# Improving a Minibinder against an SDR Family Oxidoreductase, Substitution by Substitution

The target is an SDR family oxidoreductase from Streptomyces, and the binder is a 73-residue minibinder.

Target sequence: MSMLITGAGGGIGRAVVELAVERGYSVIAHDLKPESLADLRGVETITGDLTSKDHLGLLGRRVADEPLEAVVASHGIAGAVALADVDERRSRAILAINASTVPALFEAVREPLTRSHGTYVAVSSQASLRAERENAVYCASKWAVTGWVRAMAAGQAEGPTVRALCPGRTETPLFVAATEAIAAAQGQTVEAYNKDIYDLIPLRRFATTRETASLALYLATQPRGAAPTVVANSGGEVPF

Starting binder sequence: KLKLKYEIKIPEDDPDYEFLKSFPWAVKALLEIEDEELALALVEELKEFFEYFYRAIGIDPDEVLDFEIVPED

Modelled complex:
Amino acid sequence: MSMLITGAGGGIGRAVVELAVERGYSVIAHDLKPESLADLRGVETITGDLTSKDHLGLLGRRVADEPLEAVVASHGIAGAVALADVDERRSRAILAINASTVPALFEAVREPLTRSHGTYVAVSSQASLRAERENAVYCASKWAVTGWVRAMAAGQAEGPTVRALCPGRTETPLFVAATEAIAAAQGQTVEAYNKDIYDLIPLRRFATTRETASLALYLATQPRGAAPTVVANSGGEVPF
Amino acid sequence: KLKLKYEIKIPEDDPDYEFLKSFPWAVKALLEIEDEELALALVEELKEFFEYFYRAIGIDPDEVLDFEIVPED
């Protein structure tokens, strides 16, 4: 069983790699930069820019003959900024990296996934289901991801299974950077901001990367009829 | 300042209703951007994603959602 995981150097992606290796999957770990993957053990690594058509071509050729049973697309960049600081270049980068790459990667890996009756899991966000202030472009990018997944899943039954994971607040480096930026935009310390967030979450805590990764791996490995198309683990903050 | 007016045209008990609501929420978030021209450009891009996705599954986007961007009262 072979699995491709993008954003594998990130918090959720790394946890998915670790869990998949623990369960005996053959893992191909992908990220933009080699240093992000340097301490992953027992996996093949590939690095490059998913917004590059040439790189997607190389990645597609690398997996073309794989018994590719799942892809977990967990790549992305943070977008939280003060509303006055939103600019077009940054906004376009967020949309390209978080949203446009998801269907593009799917097309690059569709054939081996189809051959294996495999699953494509896009890691979206609870932000795709309920927008957050100071995170507008990120929310839009994740809405596009979840929307694409829903459109693919609602089509005819041919091709790979496509699912979205919509994580709530999970303690990843991306999440920490986003909360630091939001707290600064609001004139709060990170500690004060996090305390206010806990009050919004019925569970009263952030998810761990392992909790979120376990759900991603579940979605990646269930037969088409055995799991929902869109799943959130928001600790109850978003009722999905 | 700009605001979104919208009408969701599928029944509330449709399993897709709650997800369809998330599109207006994403548009509202974009309209919070202070640079109004940028906000409208990004809303247009998100609308293109919305329309592409619904048309890909054989649904006319105008049959599931109407929306309009208007000046704030």

Everything below is computed, not measured: a structure prediction model supplies the poses, and its own score for the interface, not a laboratory assay, decides how each variant ranks, so real binding remains unknown.

## Trial 1: Tryptophan in Place of Phe19, Lysine in Place of Ala29, Methionine in Place of Ile33

This variant places tryptophan at Phe19, lysine at Ala29 and methionine at Ile33, and it scores far below the starting design, which stays the working design. In the starting design, Phe19 on the binder's first helix lies against the target's Trp143, Thr146, Gly147 and Arg150. Ala29, further along that helix, touches the target's Ala136, and Ile33, in the loop that follows, rests on Val86. With all three changed, the model no longer settles on a trustworthy placement. One likely contributor is Lys29, which brings a long, charged side chain to a spot where a small one meets an alanine. The three substitutions arrive together, though, so the drop cannot be pinned on any one of them.

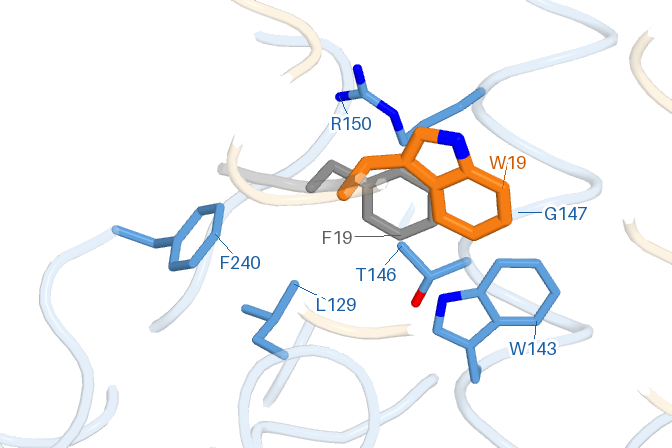
Tryptophan in place of Phe19, laid onto the earlier design's pose, with the old side chain gray, the new one orange and target residues including Trp143, Gly147 and Arg150 blue. Dashes in these pictures mark polar contacts in a single prediction; the text counts only contacts that most of the models share.

## Trial 2: Glutamine in Place of Trp25, Valine in Place of Glu32, Methionine in Place of Ile57

With glutamine at Trp25, valine at Glu32 and methionine at Ile57, the variant ranks higher than the starting design and becomes the working design. Trp25, on helix 1, previously lies against the target's Arg130; Gln25 now meets Trp143 instead. Glu32, near the end of the same helix, gives up a salt bridge with the target's Arg133, while Val32 keeps the contact with Leu83. On helix 2, Met57 still touches Ala151 but no longer Ala154.

The whole binder also moves slightly on the target. Phe19 gains Ala151 and loses Trp143, Ala26 reaches Ala140, and Ala29 reaches Cys139, while Asp16 loses its salt bridge with Arg150 and Glu18 its contact with Phe240. The gain therefore probably reflects the new placement as a whole, and no single substitution can claim it.

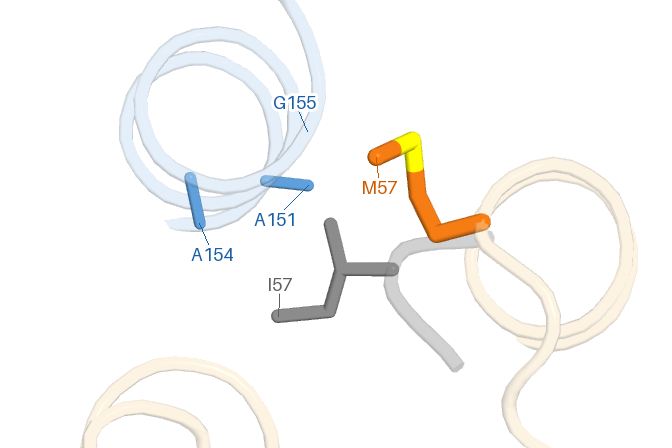
Methionine in place of Ile57, shown with the target's Ala151, Ala154 and Gly155.

## Trial 3: Phenylalanine in Place of Ala29, Valine in Place of Leu46, Arginine in Place of Phe50

Phenylalanine at Ala29, valine at Leu46 and arginine at Phe50 together give a variant that ranks far lower, so the working design is unchanged. In that design, Ala29 sits against the target's Cys139 and Ala140. Leu46, on helix 2, only grazes Ala140 and Ala144, and Phe50, one turn further on, lies against Ala144. The variant has no reliable pose to compare. Arginine may be a poor fit at position 50, since it puts a positive charge where an aromatic ring meets an alanine, but the other two substitutions could be equally to blame.

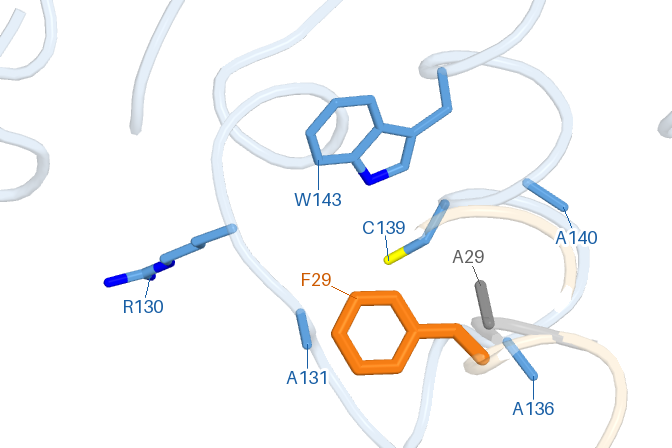
Phenylalanine in place of Ala29, laid onto the earlier design's pose, near the target's Ala136, Cys139 and Ala140.

## Trial 4: Serine in Place of Phe50

Serine in place of Phe50, tested alone, is expected to be a much weaker binder than the working design, and it is not kept. Phe50 covers the target's Ala144; Ser50 touches Trp143 instead. Elsewhere there is some compensation: Ser22 forms a hydrogen bond to Trp143, Phe23 also meets Trp143, and Ala29 touches Ala136. Against that, Phe19 loses Ala151, Gln25 loses Trp143 and Ala29 loses Cys139. The likeliest reason for the drop is that serine, small and polar, cannot replace the large nonpolar surface of phenylalanine.

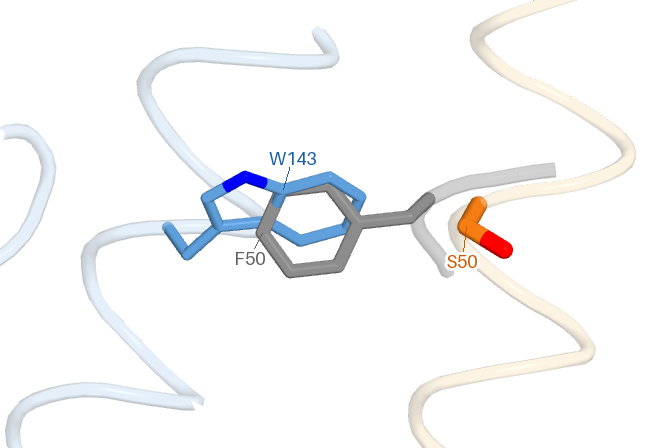
Serine in place of Phe50, with the old binder laid onto the new pose, beside the target's Trp143.

## Trial 5: Leucine in Place of Phe53

Leucine in place of Phe53 scores above the working design and is carried forward. Position 53 is on helix 2, where Phe53 now lies against the target's Pro103 and Trp148. Leu53 keeps the contact with Trp148 and gives up the one with Pro103. A higher rank with fewer contacts suggests that a smaller nonpolar side chain suits this spot better, although the contacts alone do not prove it.

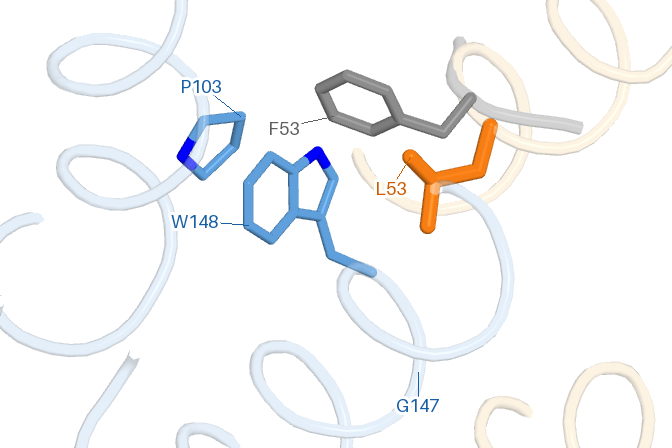
Leucine in place of Phe53, shown with the target's Pro103, Gly147 and Trp148.

## Trial 6: Leucine in Place of Glu34

Leucine in place of Glu34 ranks far below the working design, which stays as it is. Glu34 belongs to the loop between the two helices and rests on the target's Leu83 and Ala84. Those neighbors are nonpolar, so leucine might look like a natural match, yet the model finds no dependable pose for it. The listed contacts do not explain why. The result does show that matching the nearest target side chains is not always enough.

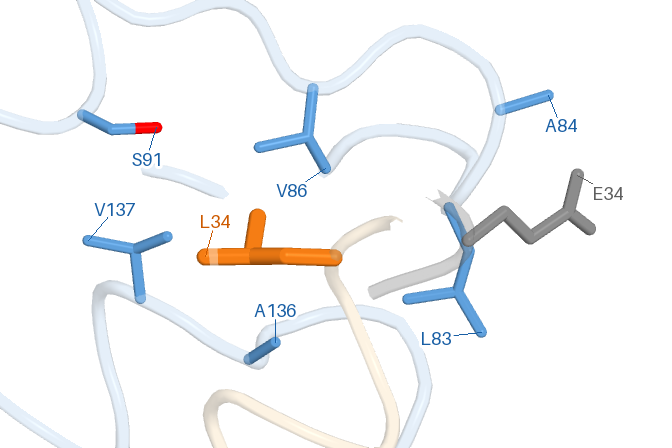
Leucine in place of Glu34, laid onto the earlier design's pose, near the target's Leu83, Ala84 and Val86.

## Trial 7: Lysine in Place of Leu42, Alanine in Place of Glu45, Tyrosine in Place of Phe50

The variant with lysine at Leu42, alanine at Glu45 and tyrosine at Phe50 scores far below the working design and is set aside. All three positions are on helix 2. Leu42 lies against the target's Ser91 and Leu95, Glu45 forms a salt bridge with Arg92 and also touches Leu95, and Phe50 covers Ala144. None of these contacts can be read with confidence in the variant. Charge offers a plausible reason: the negative partner of Arg92 disappears while a positive lysine arrives close by. How much each substitution contributes remains open.

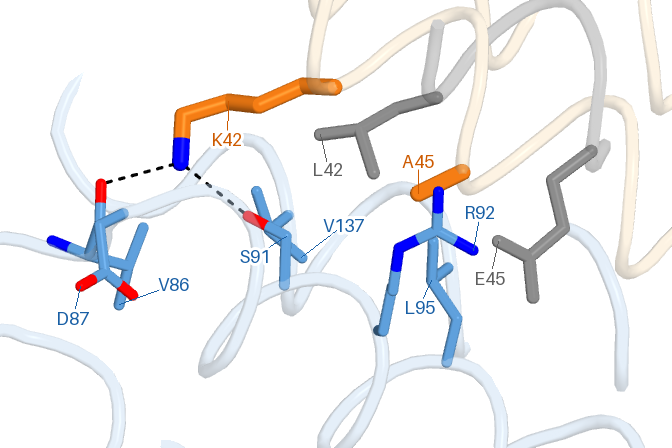
Lysine in place of Leu42 and alanine in place of Glu45, near the target's Ser91, Arg92 and Leu95.

## Trial 8: Tyrosine in Place of Leu46

Tyrosine in place of Leu46 is expected to bind far more weakly than the working design, which is retained. Leu46 has only slight contact with the target's Ala140 and Ala144, so the position might seem tolerant. Even so, this single substitution leaves the model without a convincing pose. Tyrosine is bulkier than leucine and carries a polar hydroxyl, and one or both may be unwelcome here.

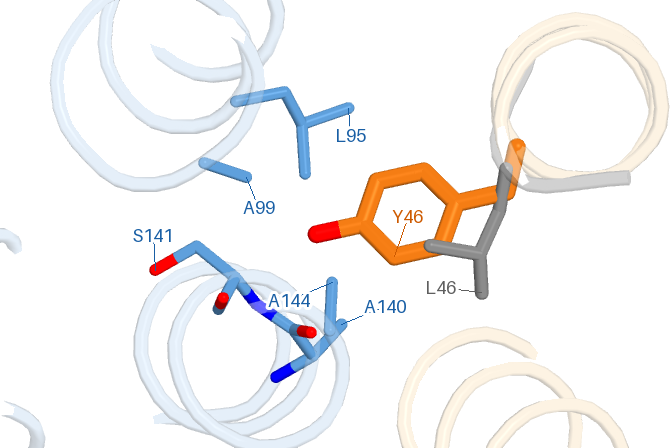
Tyrosine in place of Leu46, near the target's Leu95, Ala140 and Ala144.

## Trial 9: Glutamine in Place of Val32

Glutamine in place of Val32 ranks higher than the working design and replaces it. Position 32 began as glutamate and became valine in Trial 2. Both Val32 and Gln32 touch the target's Leu83, so the direct contact is unchanged. Nearby, the backbone of Glu34 now forms a hydrogen bond with the backbone of Leu83, and Ala29 trades Cys139 for Ala136. The new backbone bond may account for part of the gain.

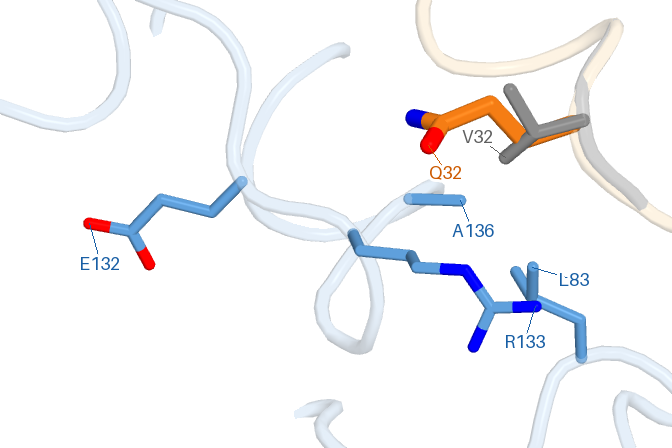
Glutamine in place of Val32, shown with the target's Leu83, Glu132, Arg133 and Ala136.

## Trial 10: Glycine in Place of Ala26

Glycine in place of Ala26 scores below the working design and is not kept. Ala26, in the middle of helix 1, rests on the target's Ala140, whereas Gly26 has only a faint contact with Ala131. The binder settles differently: Asp16 regains a salt bridge with Arg150, and Phe19 reaches Leu129 and forms a hydrogen bond to Trp143 through its own backbone. In exchange, Glu18 loses Arg150, Phe19 loses Ala151 and Gln25 loses Trp143. Glycine has no side chain to fill the space left by alanine's methyl group, which probably weakens the fit.

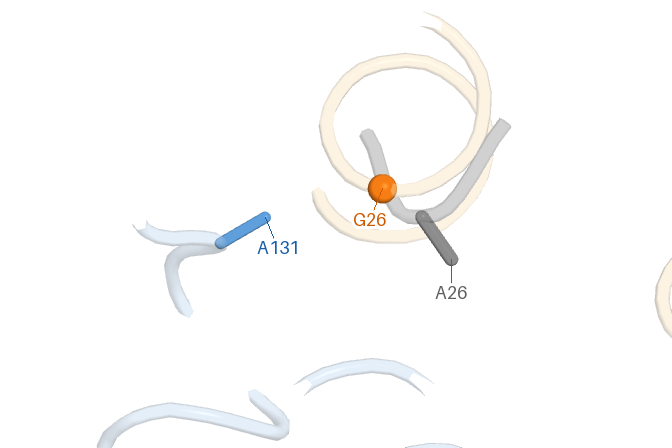
Glycine in place of Ala26, with the old binder laid onto the new pose, beside the target's Ala131.

## Trial 11: Serine in Place of Ala29

Serine in place of Ala29 ranks level with the working design, so nothing is carried forward. Ala29 touches the target's Ala136 and Ala140. The side chain of Ser29 instead makes a hydrogen bond to the backbone of Ala136. Serine is nearly as small as alanine, and the new polar contact appears roughly to offset the lost nonpolar ones.

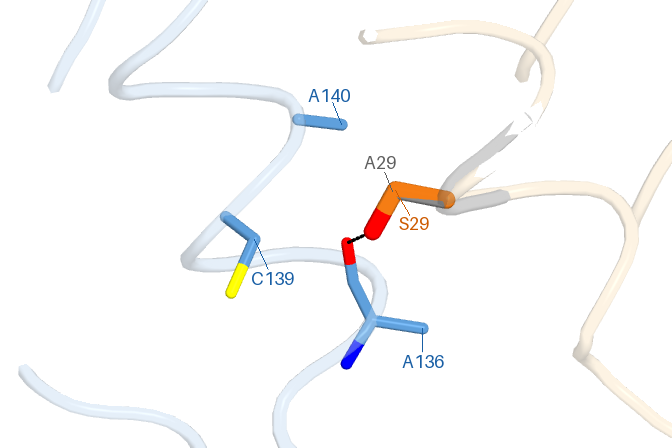
Serine in place of Ala29, shown with the target's Ala136, Cys139 and Ala140.

## Trial 12: Alanine in Place of Leu53

Alanine in place of Leu53 is expected to be a weaker binder than the working design, which keeps its leucine. Leu53 lies against the target's Trp148, and Ala53 hardly reaches it. The likely reason is size: alanine offers too little nonpolar surface to cover the tryptophan.

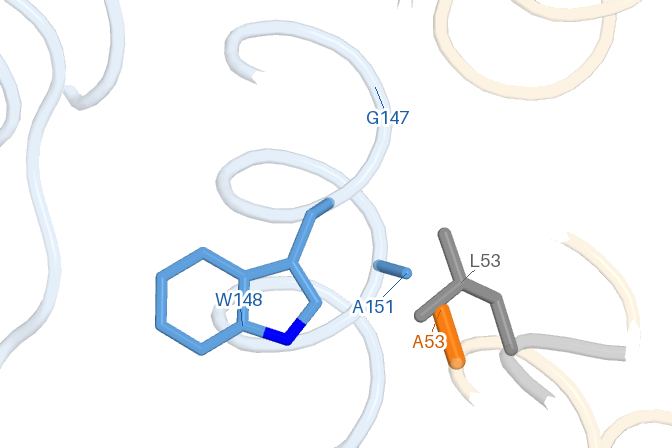
Alanine in place of Leu53, shown with the target's Gly147, Trp148 and Ala151.

## Trial 13: Glutamate in Place of Leu38

Glutamate in place of Leu38 scores far below the working design and is dropped. Leu38, on helix 2, touches the target's Val86, Asp87 and Glu88. The variant yields no pose worth trusting. Charge is the probable cause, because glutamate brings a negative side chain toward two target residues that are already negative.

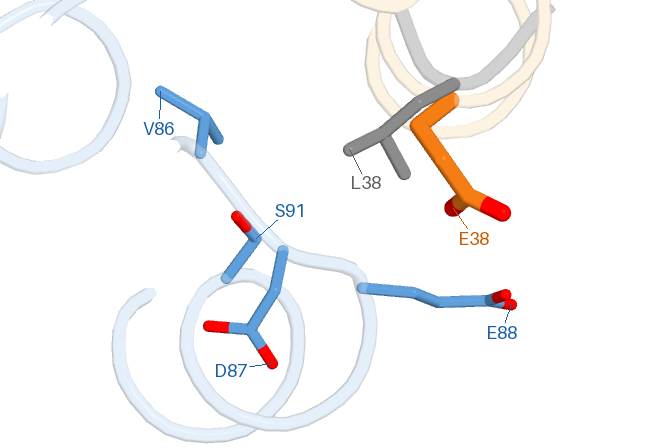
Glutamate in place of Leu38, laid onto the earlier design's pose, near the target's Val86, Asp87 and Glu88.

## Trial 14: Glycine in Place of Ala26, Arginine in Place of Lys28, Isoleucine in Place of Leu65

Combining glycine at Ala26, arginine at Lys28 and isoleucine at Leu65 gives a variant that ranks far lower than the working design, which stands. Of the three residues, only Ala26 has a lasting contact with the target, at Ala140. Lys28 on helix 1 and Leu65 on the second strand have none. Glycine at position 26 already ranks lower by itself, but less severely, and the contacts do not show what deepens the loss here.

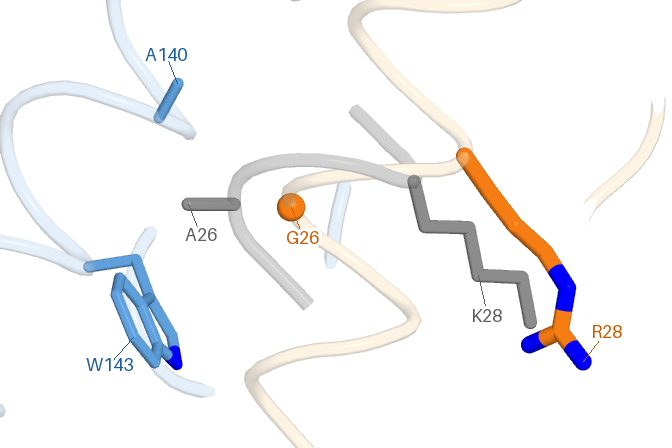
Glycine in place of Ala26 and arginine in place of Lys28, near the target's Ala140 and Trp143.

## Trial 15: Phenylalanine in Place of Glu18

Phenylalanine in place of Glu18 scores below the working design and is not adopted. Glu18, near the start of helix 1, lies against the target's Arg150, and Phe18 does the same. The difference is probably one of charge: glutamate's negative charge suits a positive arginine, and phenylalanine has none to offer.

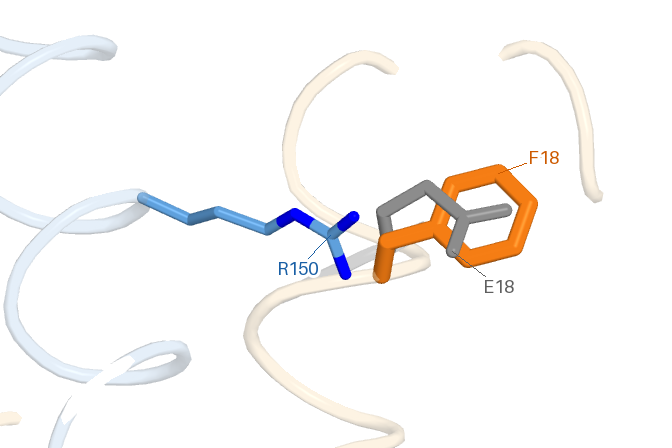
Phenylalanine in place of Glu18, beside the target's Arg150.

## Trial 16: Isoleucine in Place of Gln25

Isoleucine in place of Gln25 ranks far below the working design, and glutamine stays. Both side chains touch the target's Trp143. Other contacts disappear, however: Glu18 with Arg150, Ala29 with Ala140, and the backbone hydrogen bond between Glu34 and Leu83. Glutamine's polarity may matter here, but the contacts do not fully explain so large a drop.

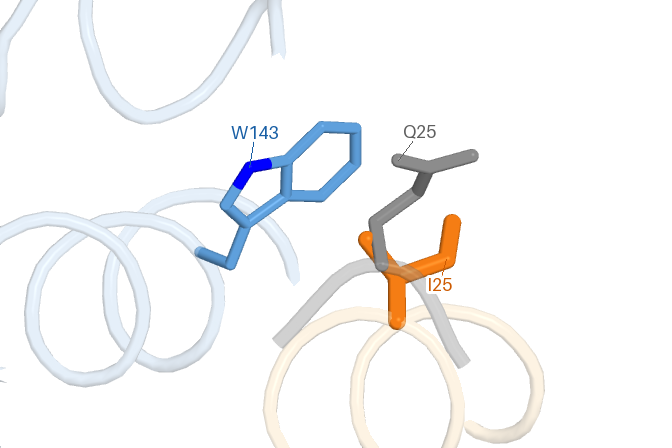
Isoleucine in place of Gln25, beside the target's Trp143.

## The Final Design

The best design overall is the working design from Trial 9. It differs from the start by Gln25, Gln32, Leu53 and Met57, scores far above it, and has a confidently predicted interface.

Final binder sequence: KLKLKYEIKIPEDDPDYEFLKSFPQAVKALLQIEDEELALALVEELKEFFEYLYRAMGIDPDEVLDFEIVPED

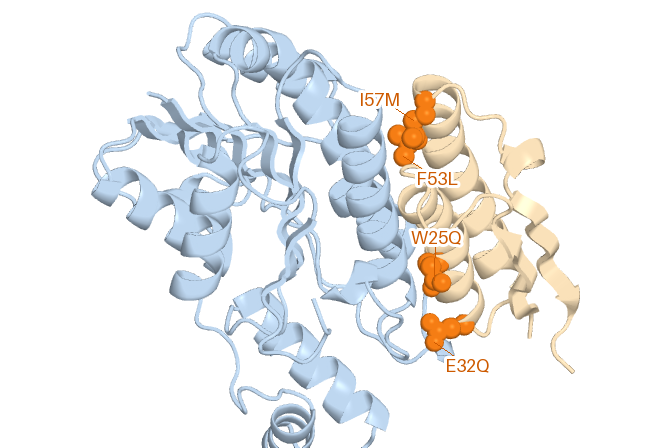
The whole final complex, with the target pale blue, the binder pale orange and the side chains that differ from the start shown as orange spheres.

## What This Target Wants from a Binder

The predictions favor two helices that press mostly nonpolar side chains onto the target, with a few well-placed polar ones. On helix 2, position 50 favors phenylalanine over the target's Ala144: serine alone ranks far lower, while arginine and tyrosine fail only in combinations. Position 53 favors leucine against Trp148, above both the larger phenylalanine and the smaller alanine. Leucine also looks best at 46, where tyrosine alone fails badly, and at 38, where a negative charge near Asp87 and Glu88 is best avoided. Leu42 and Glu45, the latter paired with Arg92, are worth keeping, though they are tested only together and alongside another substitution.

On helix 1, position 26 favors alanine over glycine. Position 29 accepts alanine or serine; lysine and phenylalanine appear only in failed combinations, so caution about larger side chains there is reasonable but unproven. Glutamate suits position 18, facing Arg150. Glutamine is favored over isoleucine at 25 and over valine at 32. In the connecting loop, Glu34 is better left alone, even though its neighbors are nonpolar.

Phe19 and Ile33 also touch the target, but their replacements are tested only as part of one failed set, and Met57 enters within a successful one, so their individual effects remain unsettled.